Reshaping a minibinder against cyclin-dependent kinase inhibitor 3

The binder covers a patch of cyclin-dependent kinase inhibitor 3, from Neobatrachia, where a loop runs into a helix. The loop offers hydrogen-bonding groups, and the helix presents an isoleucine and a tyrosine among polar and charged neighbours.

Target sequence: MNEHSFDSSDEETLENEQTPFELSWLSLEPVNYGHILGISSLPGCKFKNIRRNLLQNVEEIKRLEIQDVFIFCTMSELSYYRVPTLIQEYYKHDFVVHHYPFLDGDVPTIDTCQKILEDLQICMDNSRKTLIHCYGGLGRSCLIAACLLLRLDDKITPEEAIRLVKAVRGPSAIQTIKQYNFVNEFRETASHCHPPSEETRQSLSR

Starting minibinder, 69 residues: GRSSPIARAIEILREPARERGIYRFEPNDDGGITEEDLRELASFARYVRGEFDDDEYERFLRAFEELNR

Predicted starting complex, target first:
Amino acid sequence: MNEHSFDSSDEETLENEQTPFELSWLSLEPVNYGHILGISSLPGCKFKNIRRNLLQNVEEIKRLEIQDVFIFCTMSELSYYRVPTLIQEYYKHDFVVHHYPFLDGDVPTIDTCQKILEDLQICMDNSRKTLIHCYGGLGRSCLIAACLLLRLDDKITPEEAIRLVKAVRGPSAIQTIKQYNFVNEFRETASHCHPPSEETRQSLSR
Amino acid sequence: GRSSPIARAIEILREPARERGIYRFEPNDDGGITEEDLRELASFARYVRGEFDDDEYERFLRAFEELNR
Repeated sequence: MNEHSFDSSDEETLENEQTPFELSWLSLEPVNYGHILGISSLPGCKFKNIRRNLLQNVEEIKRLEIQDVFIFCTMSELSYYRVPTLIQEYYKHDFVVHHYPFLDGDVPTIDTCQKILEDLQICMDNSRKTLIHCYGGLGRSCLIAACLLLRLDDKITPEEAIRLVKAVRGPSAIQTIKQYNFVNEFRETASHCHPPSEETRQSLSR
Repeated sequence: GRSSPIARAIEILREPARERGIYRFEPNDDGGITEEDLRELASFARYVRGEFDDDEYERFLRAFEELNR
């Protein structure tokens, strides 16, 4: 133990050459929504001391019976983390892929956020197990998860939504001031910028 | 360090940010503070207002006013 410091080297652990792929389940029961949402780090990521196997991680996701995957990494990030083929691998395994990229540490536009949340609800209302991820399964993914809680229950506060997500992903689940403010402002921002509803879209198309 | 208004505003908010797991808001260089940056700092200060006594909050407001020319 002592001789193999974790500090500054690119090391192989004894037999495992793989960094664990971490996936957590957020229960939506506190907002009276009888589903769970998967939140994970980036499958197959290779960066610094992180060494994951893409096929092995995708197979793990498949064995959890996840059917829909939401990805917040940009294409540049996927290349940088050495998984440029991630989305193609998801398609090969019959996942439905929802790619909504936005910058690390940043927030989506409110319109994009509303679209993400609508798609998440559609997936889960159809009993499809759903995963969201970014690079670390923190920041961006936890931001979306907190906003989903706020959308599903008008009675919880932003602080309560953040607390629920932190209970699953840890104390650094919301990583930037911008992300924290976005969660706190979500309901007010959403009420001023209503997303197109199915009824509204049908009216406009006529 | 530089005693820039942004550095002072960040320092005042550092502990409330750390309590929330937020560590990614260090001052940038001399390139300037965008209107959005100022709004985000002010909004955060309001959301964590309960963590300041009146003297601390007044110090933030003075630093913020120096930013907002």

All structures and outcomes here are computed predictions, untested by experiment. Each step mutates the parent sequence, meaning the best design so far, and is compared with it.

1. F44L scores far below the parent sequence. Phe44, on the binder's second helix, rests against the target's Ile177 and Tyr180, and with leucine there no reliable complex is predicted. Leucine is hydrophobic too, so the patch probably needs the size and flat face of the ring.

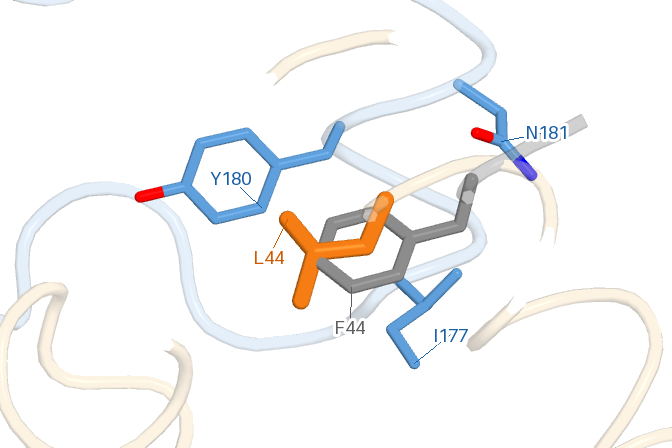
F44L beside target Ile177, Tyr180 and Asn181, with the old side chain in gray, the new one in orange and target residues in blue. These views use one predicted model apiece and draw its polar contacts as dashes; the text goes by what most predictions agree on, which may be fewer bonds.

2. G21N also lands far below the parent. The binder's Gly21 lies in a loop that grazes target Pro171, Ser172, Ile174 and Gln175, and the variant cannot be placed with confidence. Glycine fits tight spaces and allows unusual backbone angles, and either property may be needed here.

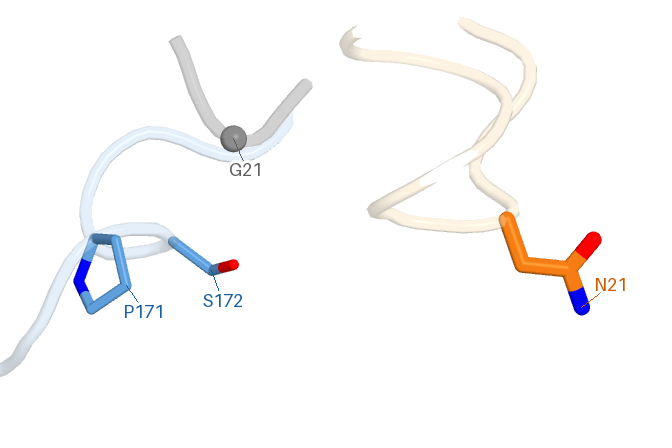
G21N near target Pro171 and Ser172.

3. With E40R, the design scores far below the parent. Glu40, on the binder's second helix, lies against target Lys178 and hydrogen-bonds to Asn181. Arginine leaves the binding mode uncertain, plausibly because it brings a longer, positive side chain next to a lysine.

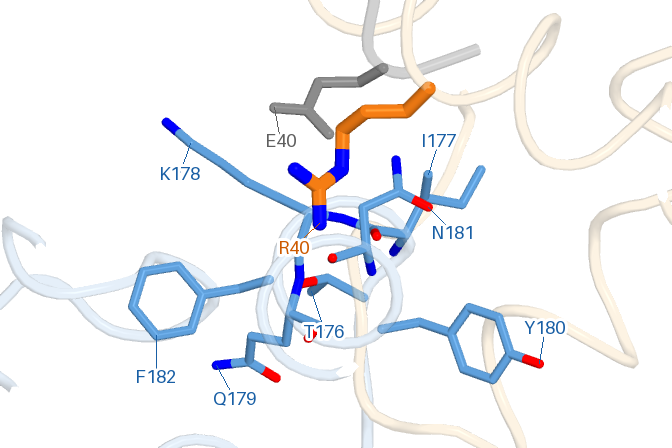
E40R with the target stretch from Thr176 to Phe182.

4. E40Q scores above the parent and is carried forward. Glutamine keeps the packing against target Lys178 and the hydrogen bonds to Asn181, while the binder's Glu36 loses its salt bridge to Lys178. These contacts do not explain the gain, but comparison with glutamate and arginine suggests that a neutral side chain of glutamate's length suits the site.

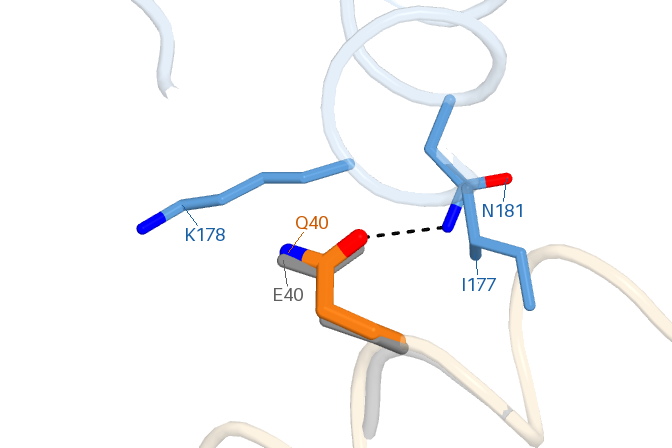
E40Q beside target Ile177, Lys178 and Asn181.

5. G21N, repeated on the new parent sequence, again scores far below it. The binder's Gly21 now makes a backbone hydrogen bond to target Ser172, and asparagine once more yields no dependable complex. This close approach seems to leave little freedom at position 21.

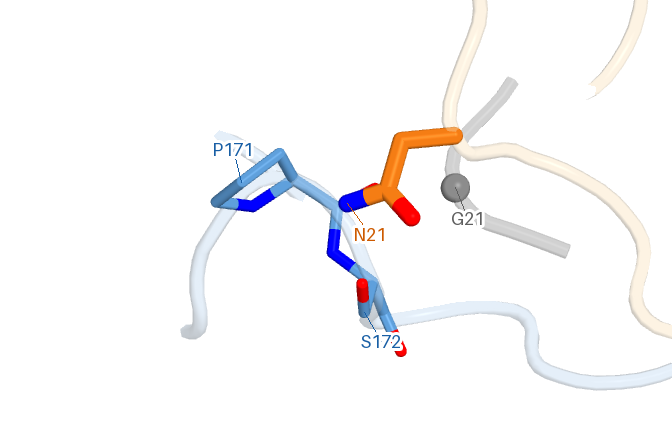
G21N in the Gln40 binder, near target Pro171 and Ser172.

6. Y23F+E36F+R49L falls far below the parent. The binder's Tyr23 packs and hydrogen-bonds with target Gln175, Glu36 only brushes target Lys178, and Arg49 has no lasting contact. The variant has no trustworthy placement. It removes a hydroxyl and swaps two charges for hydrophobic groups, but the blame cannot be assigned to one mutation.

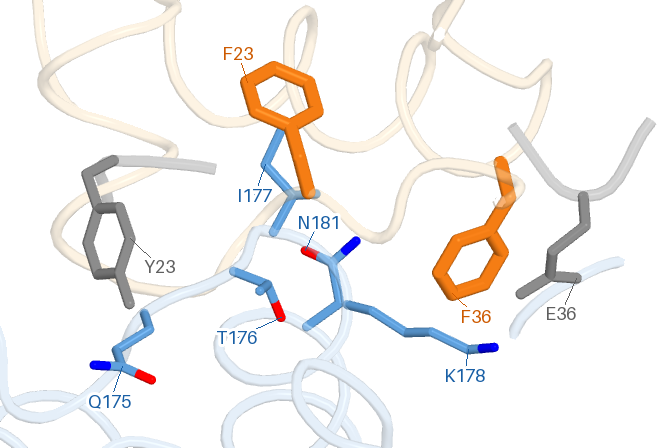
E36F and Y23F with target Gln175, Ile177 and Lys178.

7. A45V scores below the parent. Neither alanine nor valine at this second-helix position touches the target steadily, so contacts give no explanation. Valine branches close to the backbone and favors helices less, which might disturb the segment carrying the binder's Phe44.

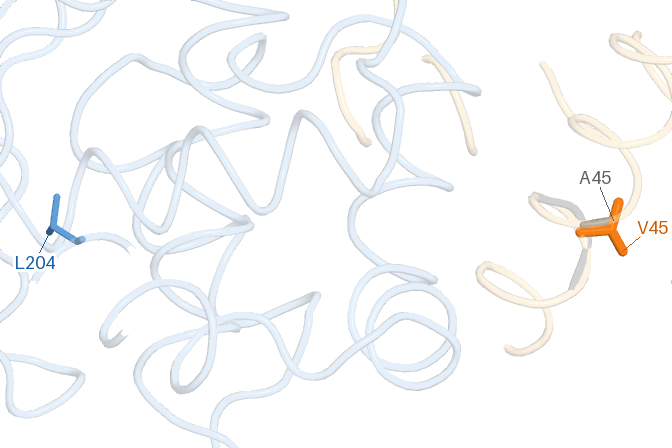
A45V with target Leu204.

8. Q40G+F44L+R46K comes out far below the parent, with no convincing complex. The binder gives up the Gln40 side chain that meets target Lys178 and Asn181 and the Phe44 ring that covers Ile177 and Tyr180, whereas its Arg46 only skims target Glu185. F44L was damaging alone and could be enough, though glycine may also loosen the helix.

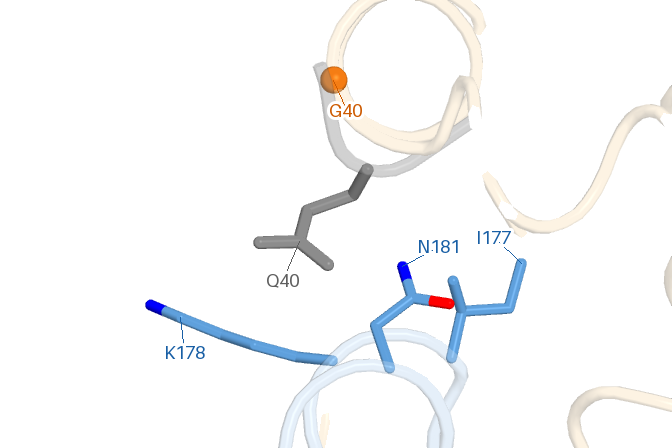
Q40G beside target Ile177, Lys178 and Asn181.

9. R46N scores about level with the parent and is not kept. The binder's Arg46 has only a glancing contact with target Glu185, and asparagine has no steady one, so there appears to be little to lose.

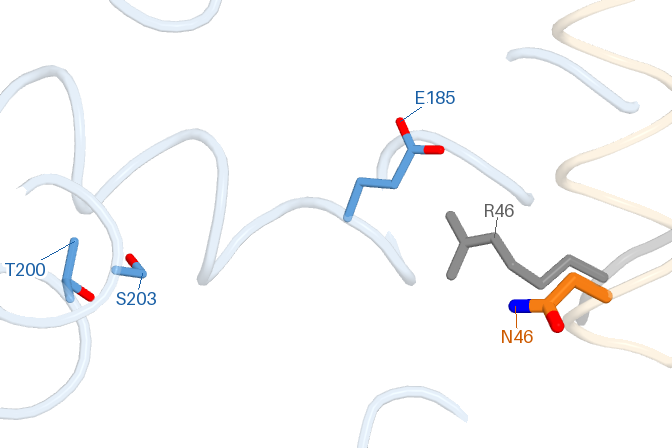
R46N with target Glu185, Thr200 and Ser203.

10. I22N+S43D+Y57W scores far below the parent, and its position on the target is unresolved. The binder's Ile22 nestles against target Gln175, Thr176, Ile177 and Tyr180, Ser43 hydrogen-bonds to target Glu185, and Tyr57, on the third helix, makes no steady contact. Asparagine makes a hydrophobic contact polar, and aspartate sets one acid beside another. Either could hurt, but none of the three is tested alone.

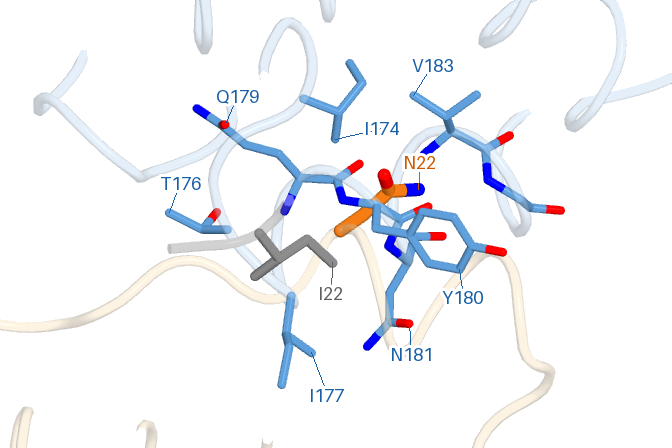
I22N among target Ile174, Thr176, Ile177 and Tyr180.

11. Y47H scores above the parent sequence and joins E40Q in it. Like tyrosine, histidine at this second-helix position sits against target Asn181, Asn184 and Glu185 and hydrogen-bonds to Glu185. The unchanged contacts leave the gain unexplained, although a smaller polar ring may fit this polar surface more comfortably.

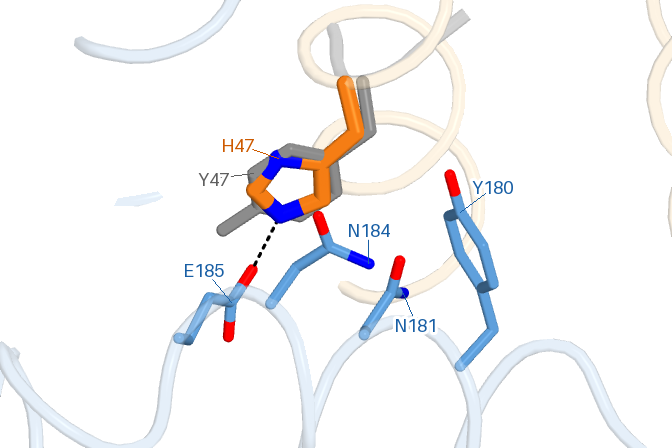
Y47H beside target Tyr180, Asn181, Asn184 and Glu185.

12. A42L makes essentially no difference, and the parent stays. Neither side chain at this second-helix position engages the target steadily. A salt bridge that the current parent forms between binder Arg46 and target Glu185 disappears at no evident cost.

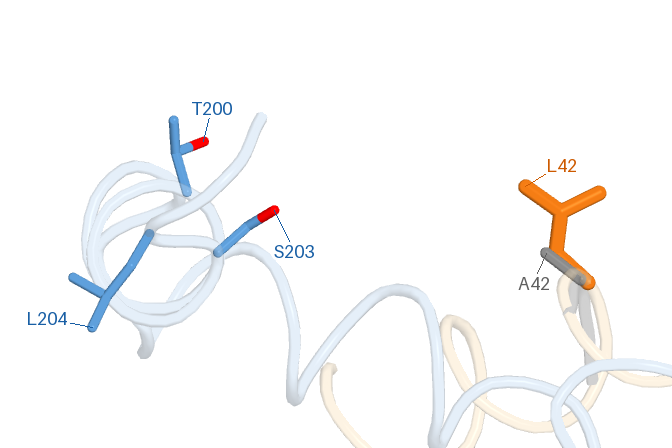
A42L with target Thr200, Ser203 and Leu204.

13. F52L scores on a par with the parent and is left behind. This binder loop position has no stable target contact with either residue, and the Arg46 salt bridge again drops out. The substitution that was so costly at position 44 is tolerated here, presumably because this ring does not rest on the target.

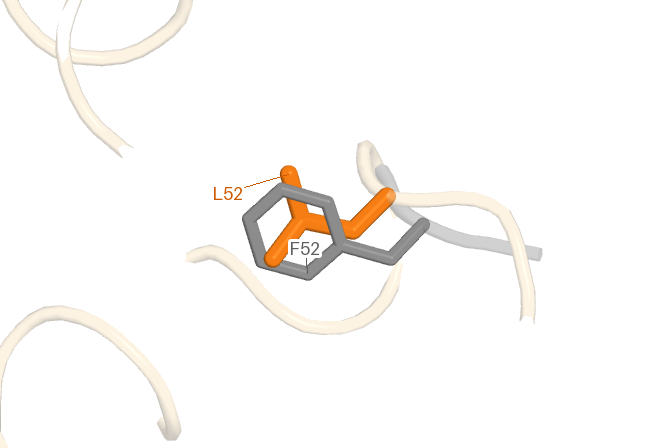
F52L, with no target residue close enough to be drawn.

14. F44E drops far below the parent. The binder's Phe44 covers target Ile177 and Tyr180 and has a backbone hydrogen bond with Asn181, while the glutamate variant finds no reliable fit. Burying a charge is costly, and together with the leucine result this points to a need for a large hydrophobic ring.

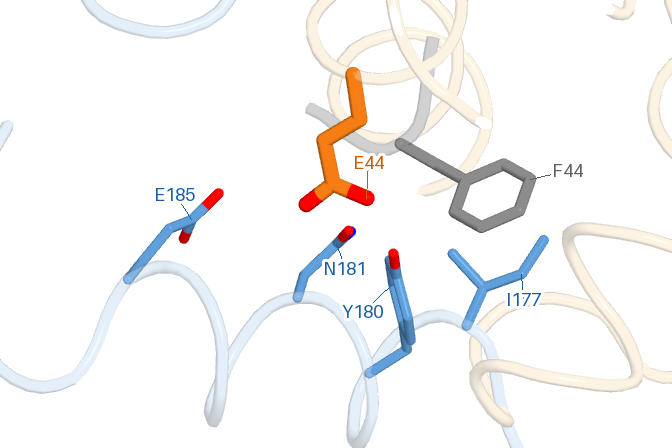
F44E beside target Ile177, Tyr180, Asn181 and Glu185.

15. R20H+Y23D+S43R scores about the same as the parent and is not adopted. On the binder's first helix, His20 keeps arginine's backbone hydrogen bond to target Lys166 and its packing against Tyr180, but loses the hydrogen bond to that tyrosine. Asp23 bonds backbone to backbone with target Gln175, which Tyr23 only grazes in this parent. Binder Arg24 and Val48 gain packing against Gln175 and Tyr180, respectively. However, Arg43 loses serine's hydrogen bond to target Glu185 and most of its contact with Asn181, and the Arg46 salt bridge goes. Gains and losses may cancel.

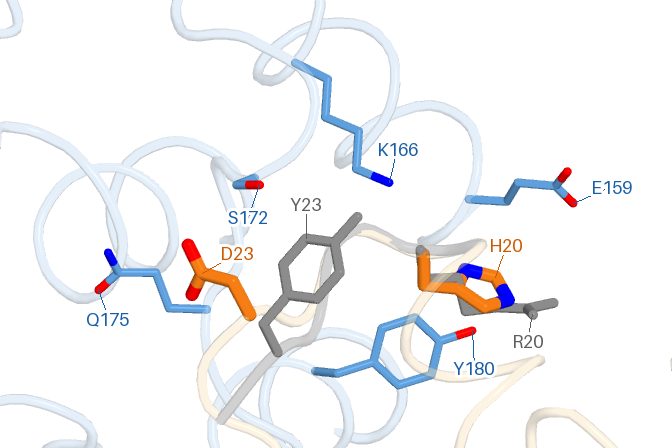
R20H and Y23D with target Lys166, Ser172, Gln175 and Tyr180.

16. R20H+Y23D+E26P scores above the parent, and all three mutations are kept. His20 and Asp23 make the same contacts as in step 15, and binder loop position 26 has no steady target contact before or after. The binder's Arg24 gains packing against target Gln175, and its Pro27 and Gln40 against Ile177, while Ser43 and Arg46 lose their bonds to target Glu185. Proline may stiffen the loop in a useful shape. This variant also differs from the previous one by retaining Ser43, however, so proline cannot take sole credit.

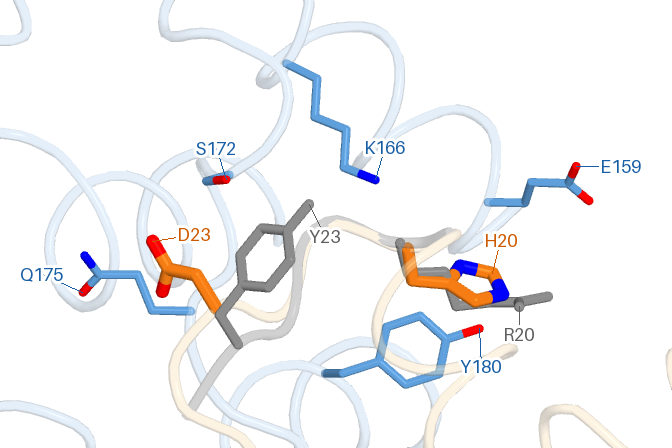
R20H and Y23D near target Glu159, Lys166, Gln175 and Tyr180.

17. R24Q scores roughly even with the parent, which keeps arginine. Glutamine in this binder loop preserves the backbone pairing with target Gln175 and the packing against Thr176, but gives up the salt bridge to Asp104 and the other Gln175 contacts. Binder Asp23 now leans on Gln175, and Ile22 trades target Tyr180 for Ile174. The salt bridge seems dispensable, or these shifts compensate for it.

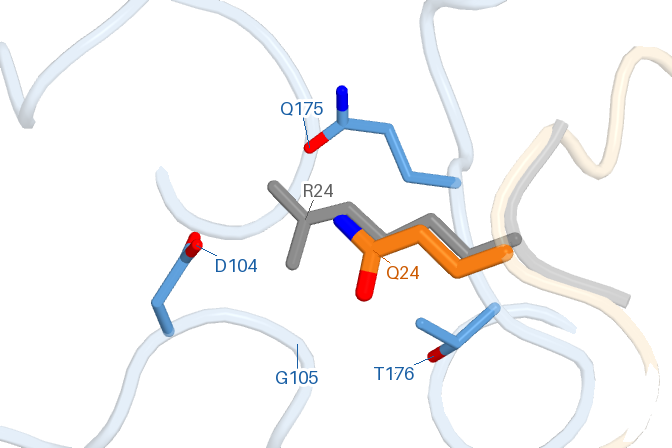
R24Q beside target Asp104, Gly105, Gln175 and Thr176.

The best design is that of step 16, carrying R20H+Y23D+E26P+E40Q+Y47H. It scores far above the starting design, and its interface is predicted with confidence.

Final sequence: GRSSPIARAIEILREPAREHGIDRFPPNDDGGITEEDLRQLASFARHVRGEFDDDEYERFLRAFEELNR

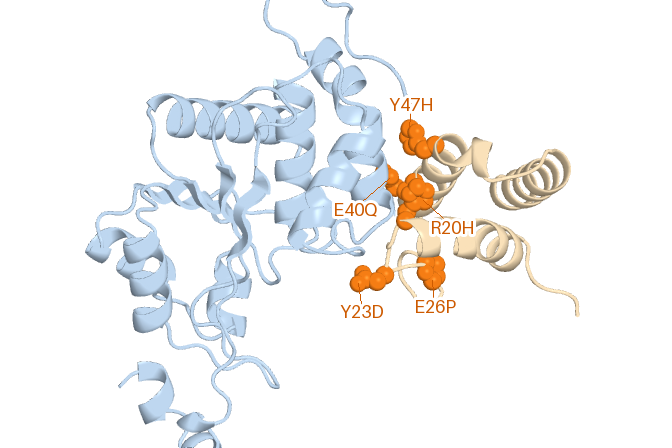
The final complex, with the target in pale blue, the binder in pale orange and side chains that differ from the start as orange spheres.

The predictions favor a binder that covers the target's Ile177 and Tyr180 with hydrophobic side chains. The evidence is clearest for an aromatic ring at binder position 44, accompanied in the model by Ile22, Phe25, Pro27, Leu41 and Val48. They also favor glycine at 21, in a loop whose backbone hydrogen-bonds to target Ser172 and Gln175, a neutral glutamine at 40 facing target Lys178 and Asn181, and histidine at 47 facing target Asn181, Asn184 and Glu185. Binder His20, Asp23 and Pro26 are favored as a set, while the salt bridges from positions 24, 36 and 46 appear to matter little. The changes to avoid are leucine or glutamate at 44, asparagine at 21, arginine at 40 and, less severely, valine at 45.